How can a small protein grip a surface that mixes exposed aromatic rings and short aliphatic side chains with polar groups that are costly to bury? That is the problem at this site on a peptidase M15A C-terminal domain-containing protein from Ignavibacteria. The binder is a helical miniprotein of 64 residues.

Target: MRLTANFYLSEFTTSQVAERNGFRNEPNEKQIENLRLLCVNVLQPLREIISVPIIISSGFRSFVVNAAVGGRFNSQHLEGKAVDFTLPGMNLKEVFELIPKHFSFDQLIYEFEKWIHVSWNGEKNRNELLIAKKVYGVTKYERV

Starting binder: QTARERQAEASDALADLIRDIRRRRARGERLSRRLRRRAERILEGIDDPTAVESFRNFLRGVER

This is the structural model for those sequences.
């Protein structure tokens, strides 16, 4: 199922955790629409600006998949409202800094210098900008 | 107890159960009746029928 010009639903539902454990990871119609809105409002225009593939590492998570990866019970991945992605061949930090200049979002997080987490919540967008890092082995979130 | 609190507890309990099942399987252990009852109690706290069915399928696969 194609969501936008460069994004297919399967990119957001593929999960190694789900495959390894035999968990279903299939979004319902509302969750699919949330993924489409995230694509329309952030991912597709970003893809067009940067002109390189956006590699989705985690998109939609079913409740069981989310529990298995240690996600929070209220994670936006559960609703199809969030995605974690990487950008081969680009400075990830620079793209993290570029996104707020062009887009609104609910949360945008630069996680452990390894990936970007972005979420979309429509009119309830918080435009919350965070960096996640390990401090003495504990995850800390810093507002930017 | 609120719905948010029940969902948080169910999520934590499920994560713990999955870890416990993985450890037991790594040791070659079968799923006990006690562990199955624990799983069913956790699933009763989950409002998502698709998640419940997916986890039950996982449990059936582990017993094979």
């Amino acid at each position: 199922m194609r969501l936008t010009a460069n994004f297919y639903l399967s990119e957001f539902t593929t999960s190694q955790v789900a495959e390894r454990n035999g968990f279903r990871n299939e979004p319902n119609e509302k969750q699919i629409e949330n993924l489409r809105l995230l694509c329309v409002n952030v991912l597709q225009p970003l893809r067009e600006i940067i002109s390189v593939p956006i590699i989705i590492s985690s998109g939609f998570r079913s409740f069981v998949v989310n529990a298995a990866v240690g996600g929070r019970f209220n994670s936006q991945h559960l609703e199809g409202k969030a995605v974690d992605f990487t950008l081969p061949g680009m400075n990830l930090k620079e793209v993290f800094e570029l996104i707020p200049k062009h887009f609104s979002f609910d949360q945008l997080i630069y996680e452990f210098e390894k990936w970007i987490h972005v979420s979309w919540n429509g009119e309830k967008n918080r435009n919350e900008l965070l960096i996640a890092k390990k401090v003495y082995g504990v995850t800390k979130y810093e507002r930017v | 107890q609120t719905a948010r609190e029940r969902q948080a507890e169910a999520s934590d309990a499920l994560a713990d159960l999955i870890r416990d099942i993985r450890r037991r399987r790594a040791r070659g252990e079968r799923l006990s009746r006690r562990l199955r009852r624990r799983a069913e109690r956790i699933l009763e706290g989950i409002d998502d029928p698709t998640a419940v069915e997916s986890f039950r399928n996982f449990l059936r696969g582990v017993e094979r």

The binder's first and third helices face a target helix carrying F63, V64, A67 and A68, along with the R20 to R24 stretch and F73 in a loop. Every structure and outcome here is computed, not measured. Each variant is built on and compared with the reference, the best design so far.

Q: Binder A8 rests on target F73, and binder L14 on target F63, V64 and A67. Is A8G+L14F predicted to leave affinity intact?

A: No, predicted affinity drops. The variant has no reliable bound arrangement, so its contacts cannot be read. Phenylalanine may crowd the space that leucine fills, but the two substitutions cannot be judged separately.

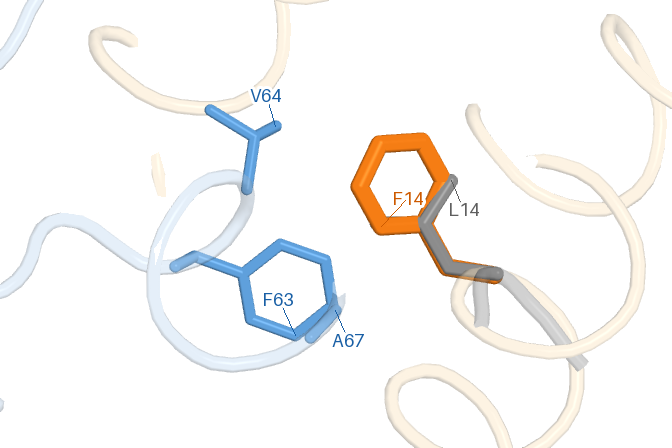
L14F beside target F63, V64 and A67, with the old side chain gray, the new one orange and target residues blue. Here and below, any dashes link polar atoms that lie close in one sampled model; only those that persist from model to model count as bonds in the text.

Q: Binder A51 contacts target F63, and binder F55 lies against target F23 and V64. Would dropping A51I+F55M from the panel mean missing a better binder?

A: No, predicted binding declines, and the binder's placement becomes uncertain. Both positions stay hydrophobic, so shape may be the trouble: isoleucine adds branched bulk, and methionine replaces a flat ring with a flexible chain.

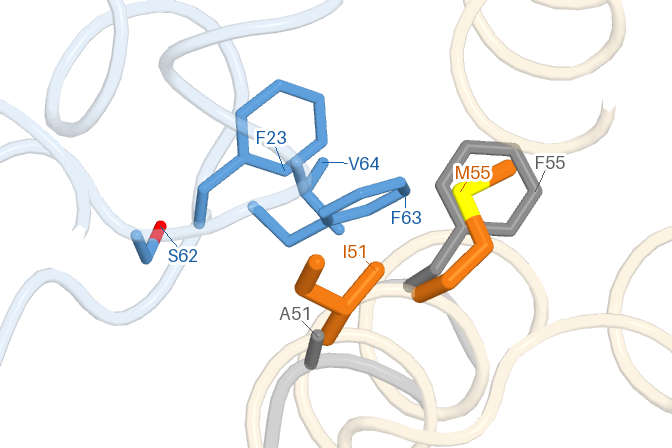
A51I+F55M overlaid on the reference pose, with target F23, S62, F63 and V64.

Q: Binder S11 sits against target F63 and F73. Is S11W a gain-of-affinity substitution?

A: No, it reduces predicted affinity, and no dependable pose emerges. An aromatic group seems a natural partner for two phenylalanines, but tryptophan's fused rings may be too large for this space.

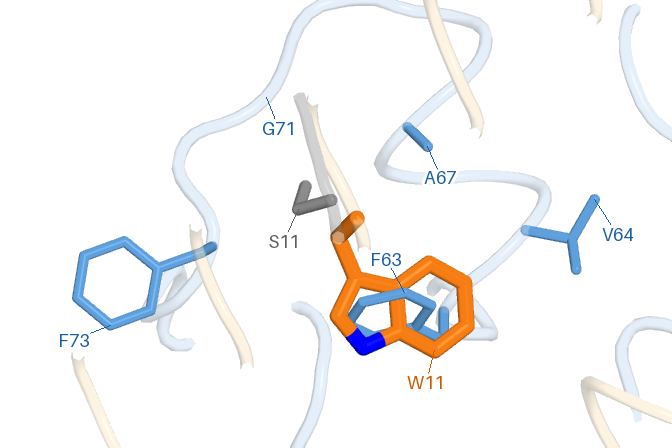
S11W overlaid on the reference pose, with target F63, V64, A67, G71 and F73.

Q: Binder R4 leans on target F73, and binder A15 on target A67. With R4E+A15G, should we expect the binder to improve?

A: Yes, a large improvement is expected, and this variant becomes the reference. E4 still meets F73, G15 only grazes A67, and binder Q7 eases away from target F63. Removing a methyl group might let the helix settle better, or the charge reversal might help, but the contacts do not explain the gain.

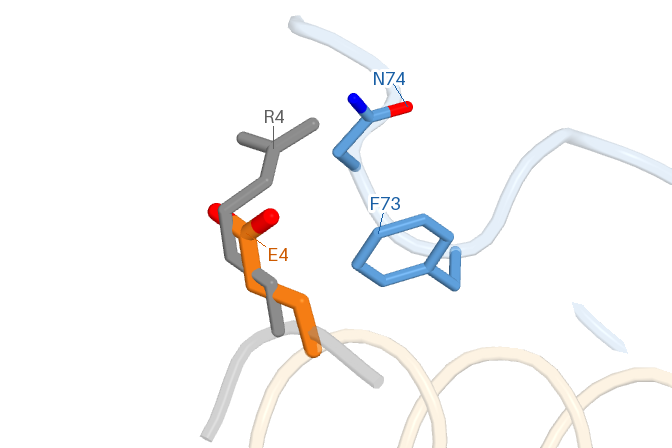
R4E near target F73 and N74.

Q: Binder D48, in a loop, just brushes target F63. True or false: D48M would outperform the reference.

A: False, it is predicted to underperform. M48 does lie against F63, so an added hydrophobic contact is no guarantee of improvement. The contacts leave the decline unexplained.

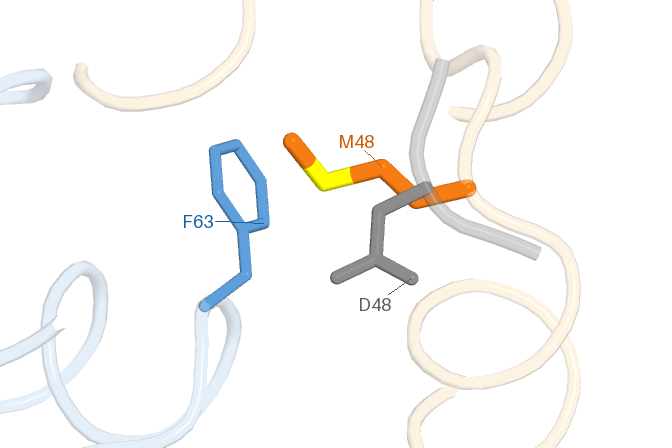
D48M beside target F63.

Q: Binder S54 hydrogen-bonds to the backbone of target R24 and contacts target V64. Assuming S54L were built, would it beat the reference?

A: Probably not; it is predicted to fall short. L54 rests on R24, but its side chain cannot form a hydrogen bond. Losing that polar link is the likely cost.

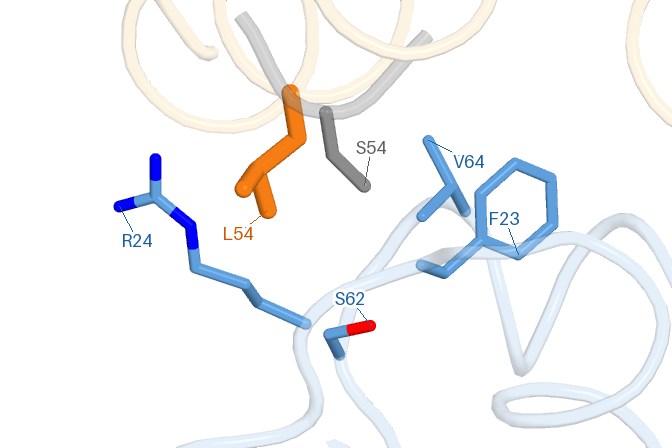
S54L with target F23, R24, S62 and V64.

Q: Binder A8 contacts target F73, while binder D48 skims target F63. Does A8E+D48E leave affinity intact?

A: Yes, predicted affinity is about the same, and the reference stays. E8 still reaches F73, and E48 has no consistent target partner. Both positions may be exposed enough to keep a carboxylate in water.

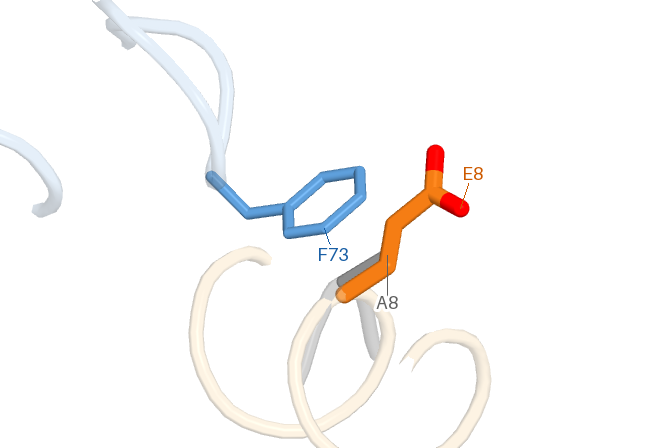
A8E beside target F73.

Q: Binder G61, in the third helix, makes no lasting contact with the target. Would omitting G61R mean missing a better binder?

A: Yes, it is predicted to bind better and becomes the reference. R61 lightly touches target N21 and G22. The long side chain may extend the interface, and arginine also favors a helix more than glycine does.

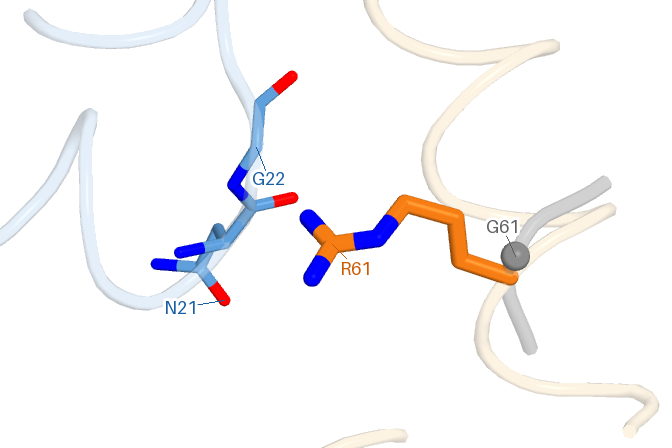
G61R near target N21 and G22.

Q: Binder A8 lies on target F73, and binder S11 on target F63 and F73. Is A8G+S11H a gain-of-affinity pair?

A: Yes, predicted affinity improves, and both substitutions enter the reference. G8 hardly reaches F73, while H11 fits against target F63, N66, A67 and F73 and hydrogen-bonds to N66 and the A67 backbone. Binder R19 also gains a hydrogen bond to that backbone, and binder F55 loses contact with target V64.

Histidine is smaller than tryptophan and has two ring nitrogens, which plausibly suits this partly aromatic, partly polar spot. Glycine may give it room, so neither substitution earns sole credit. The result also makes L14F the likelier culprit in the first variant.

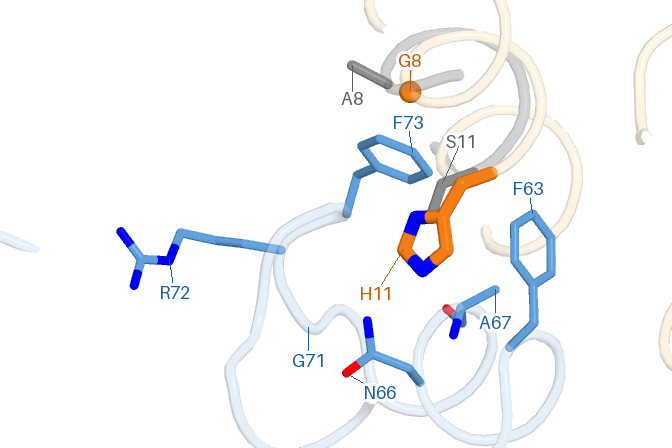
A8G+S11H with target F63, N66, A67, G71, R72 and F73.

Q: Binder L14 now nestles against target F63 and A67. If we introduced L14Q, should we expect improvement?

A: No, expect a decline. Q14 contacts target V64 instead, while binder T50 picks up target R24 and binder S54 picks up target F23 and V64. These additions do not compensate, probably because a polar amide fits this hydrophobic patch less well than leucine.

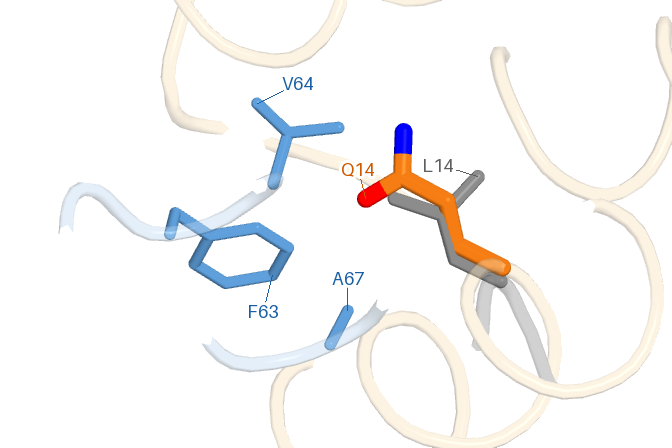
L14Q with target F63, V64 and A67.

Q: Binder R22 lies against the similarly charged target R20 and hydrogen-bonds to target N21, while binder S54 bonds to the target R24 backbone. True or false: R22K+S54G would outperform the reference.

A: False, it is predicted to do worse. K22 keeps a positive charge near R20 but loses the packing and the hydrogen bond. G54 only grazes target G22, F23, R24 and V64, though binder R61 gains contact with N21. Either lost hydrogen bond could contribute, as could placing glycine in a helix.

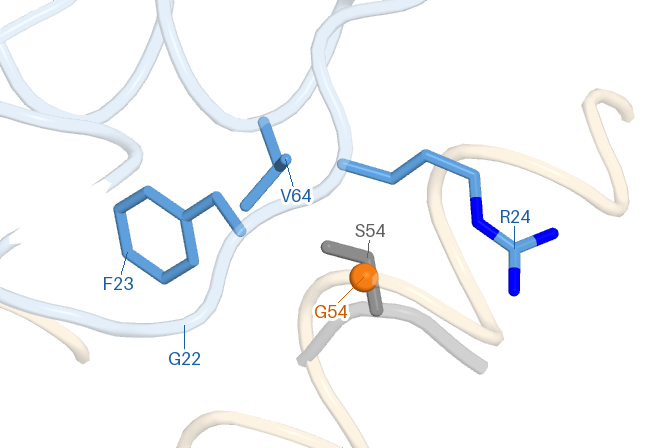
S54G with target G22, F23, R24 and V64.

Q: Binder S54 hydrogen-bonds to the target R24 backbone. Would an S54Q variant beat the reference?

A: Probably not; they are predicted to be even, so serine stays. Q54 keeps the hydrogen bond and rests on target R24 and V64. Taken with the leucine and glycine variants, this suggests that the bond matters more than side-chain size.

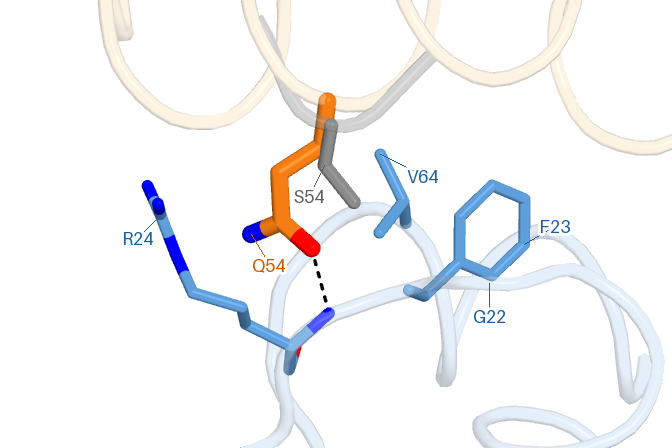
S54Q with target G22, F23, R24 and V64.

Q: Binder E4 now only skims target F73, and binder R19 hydrogen-bonds to the backbone of target A67 and A68. Does E4A+R19K leave affinity intact?

A: Yes, predicted affinity holds, and the reference is unchanged. A4 also skims F73, while K19 makes no persistent contact. Neither the acid at position 4 nor the R19 bonds appear essential, perhaps because water replaces those bonds readily.

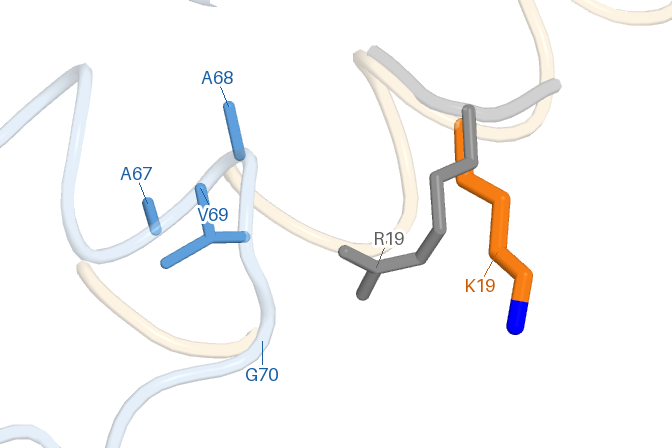
R19K near target A67, A68, V69 and G70.

Q: Binder F58 lies against target N21 and F23. Would leaving out F58V mean missing a better binder?

A: No, predicted binding weakens. V58 retains F23 but misses N21, and binder R61 loses contact with target G22. Valine is probably too short to cover the surface that the ring spans.

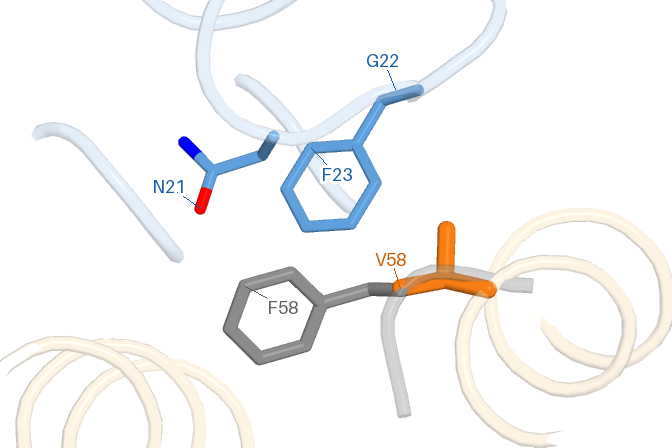
F58V with target N21, G22 and F23.

Q: Binder R19 bonds to the backbone of target A67 and A68, and binder D48 brushes target F63. Is R19M+D48I a gain-of-affinity pair?

A: No, predicted affinity is essentially unchanged, and the pair is not adopted. M19 merely grazes A68, while I48 and binder Q7 settle against F63. Gains and losses might cancel, but the earlier variants suggest that the R19 bonds and extra packing at position 48 both add little.

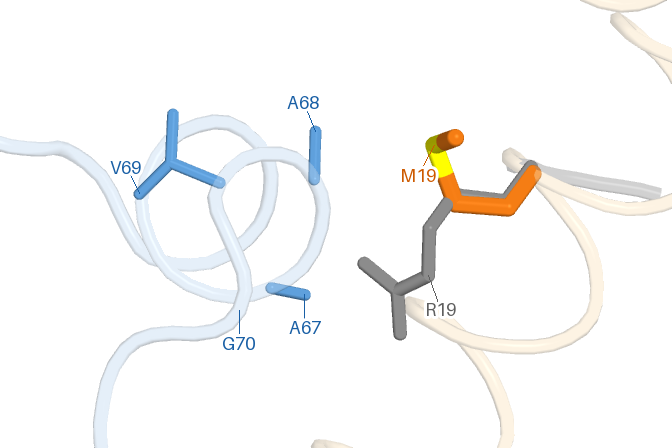
R19M near target A67, A68, V69 and G70.

Q: Binder Q7 makes slight contact with target F63. Should we expect Q7V to improve the binder?

A: No, expect no meaningful change. V7 touches F63 just as lightly, so this position probably lies too far toward the rim for hydrophobicity to help.

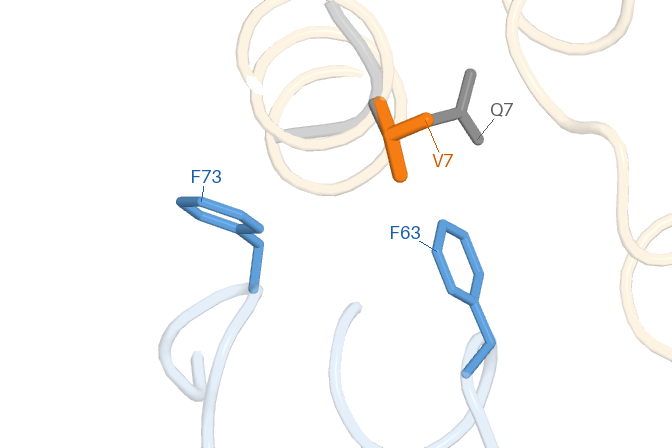
Q7V near target F63 and F73.

The best design overall carries R4E+A8G+S11H+A15G+G61R. It is predicted to bind far better than the starting binder, with a confidently modelled interface.

Final binder: QTAEERQGEAHDALGDLIRDIRRRRARGERLSRRLRRRAERILEGIDDPTAVESFRNFLRRVER

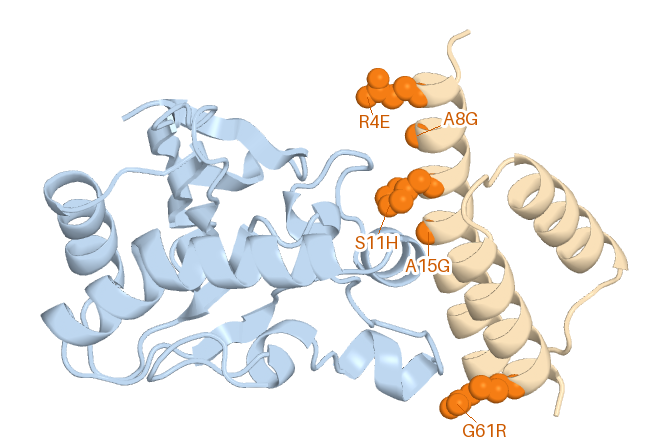
The final complex, with the target pale blue, the binder pale orange and side chains that differ from the start as orange spheres.

What does this target want from a binder? The predictions favor a close hydrophobic fit: binder L14 on target F63 and A67, and a broad ring at binder position 58 across target N21 and F23. Binder I18, I46 and A51 complete that surface, although none is tested alone.

Around this core, they favor histidine at binder position 11, paired with G8, to reach target N66 and A67. Position 54 needs a side chain that hydrogen-bonds to the target R24 backbone, and arginine suits position 61 beside target G22. E4 and G15 bring a large predicted gain together, though the acid seems replaceable. Positions 7 and 19 appear tolerant.

The predictions argue against tryptophan at 11, glutamine and probably phenylalanine at 14, methionine at 48, leucine at 54 and valine at 58, as well as the pairs A51I+F55M and R22K+S54G.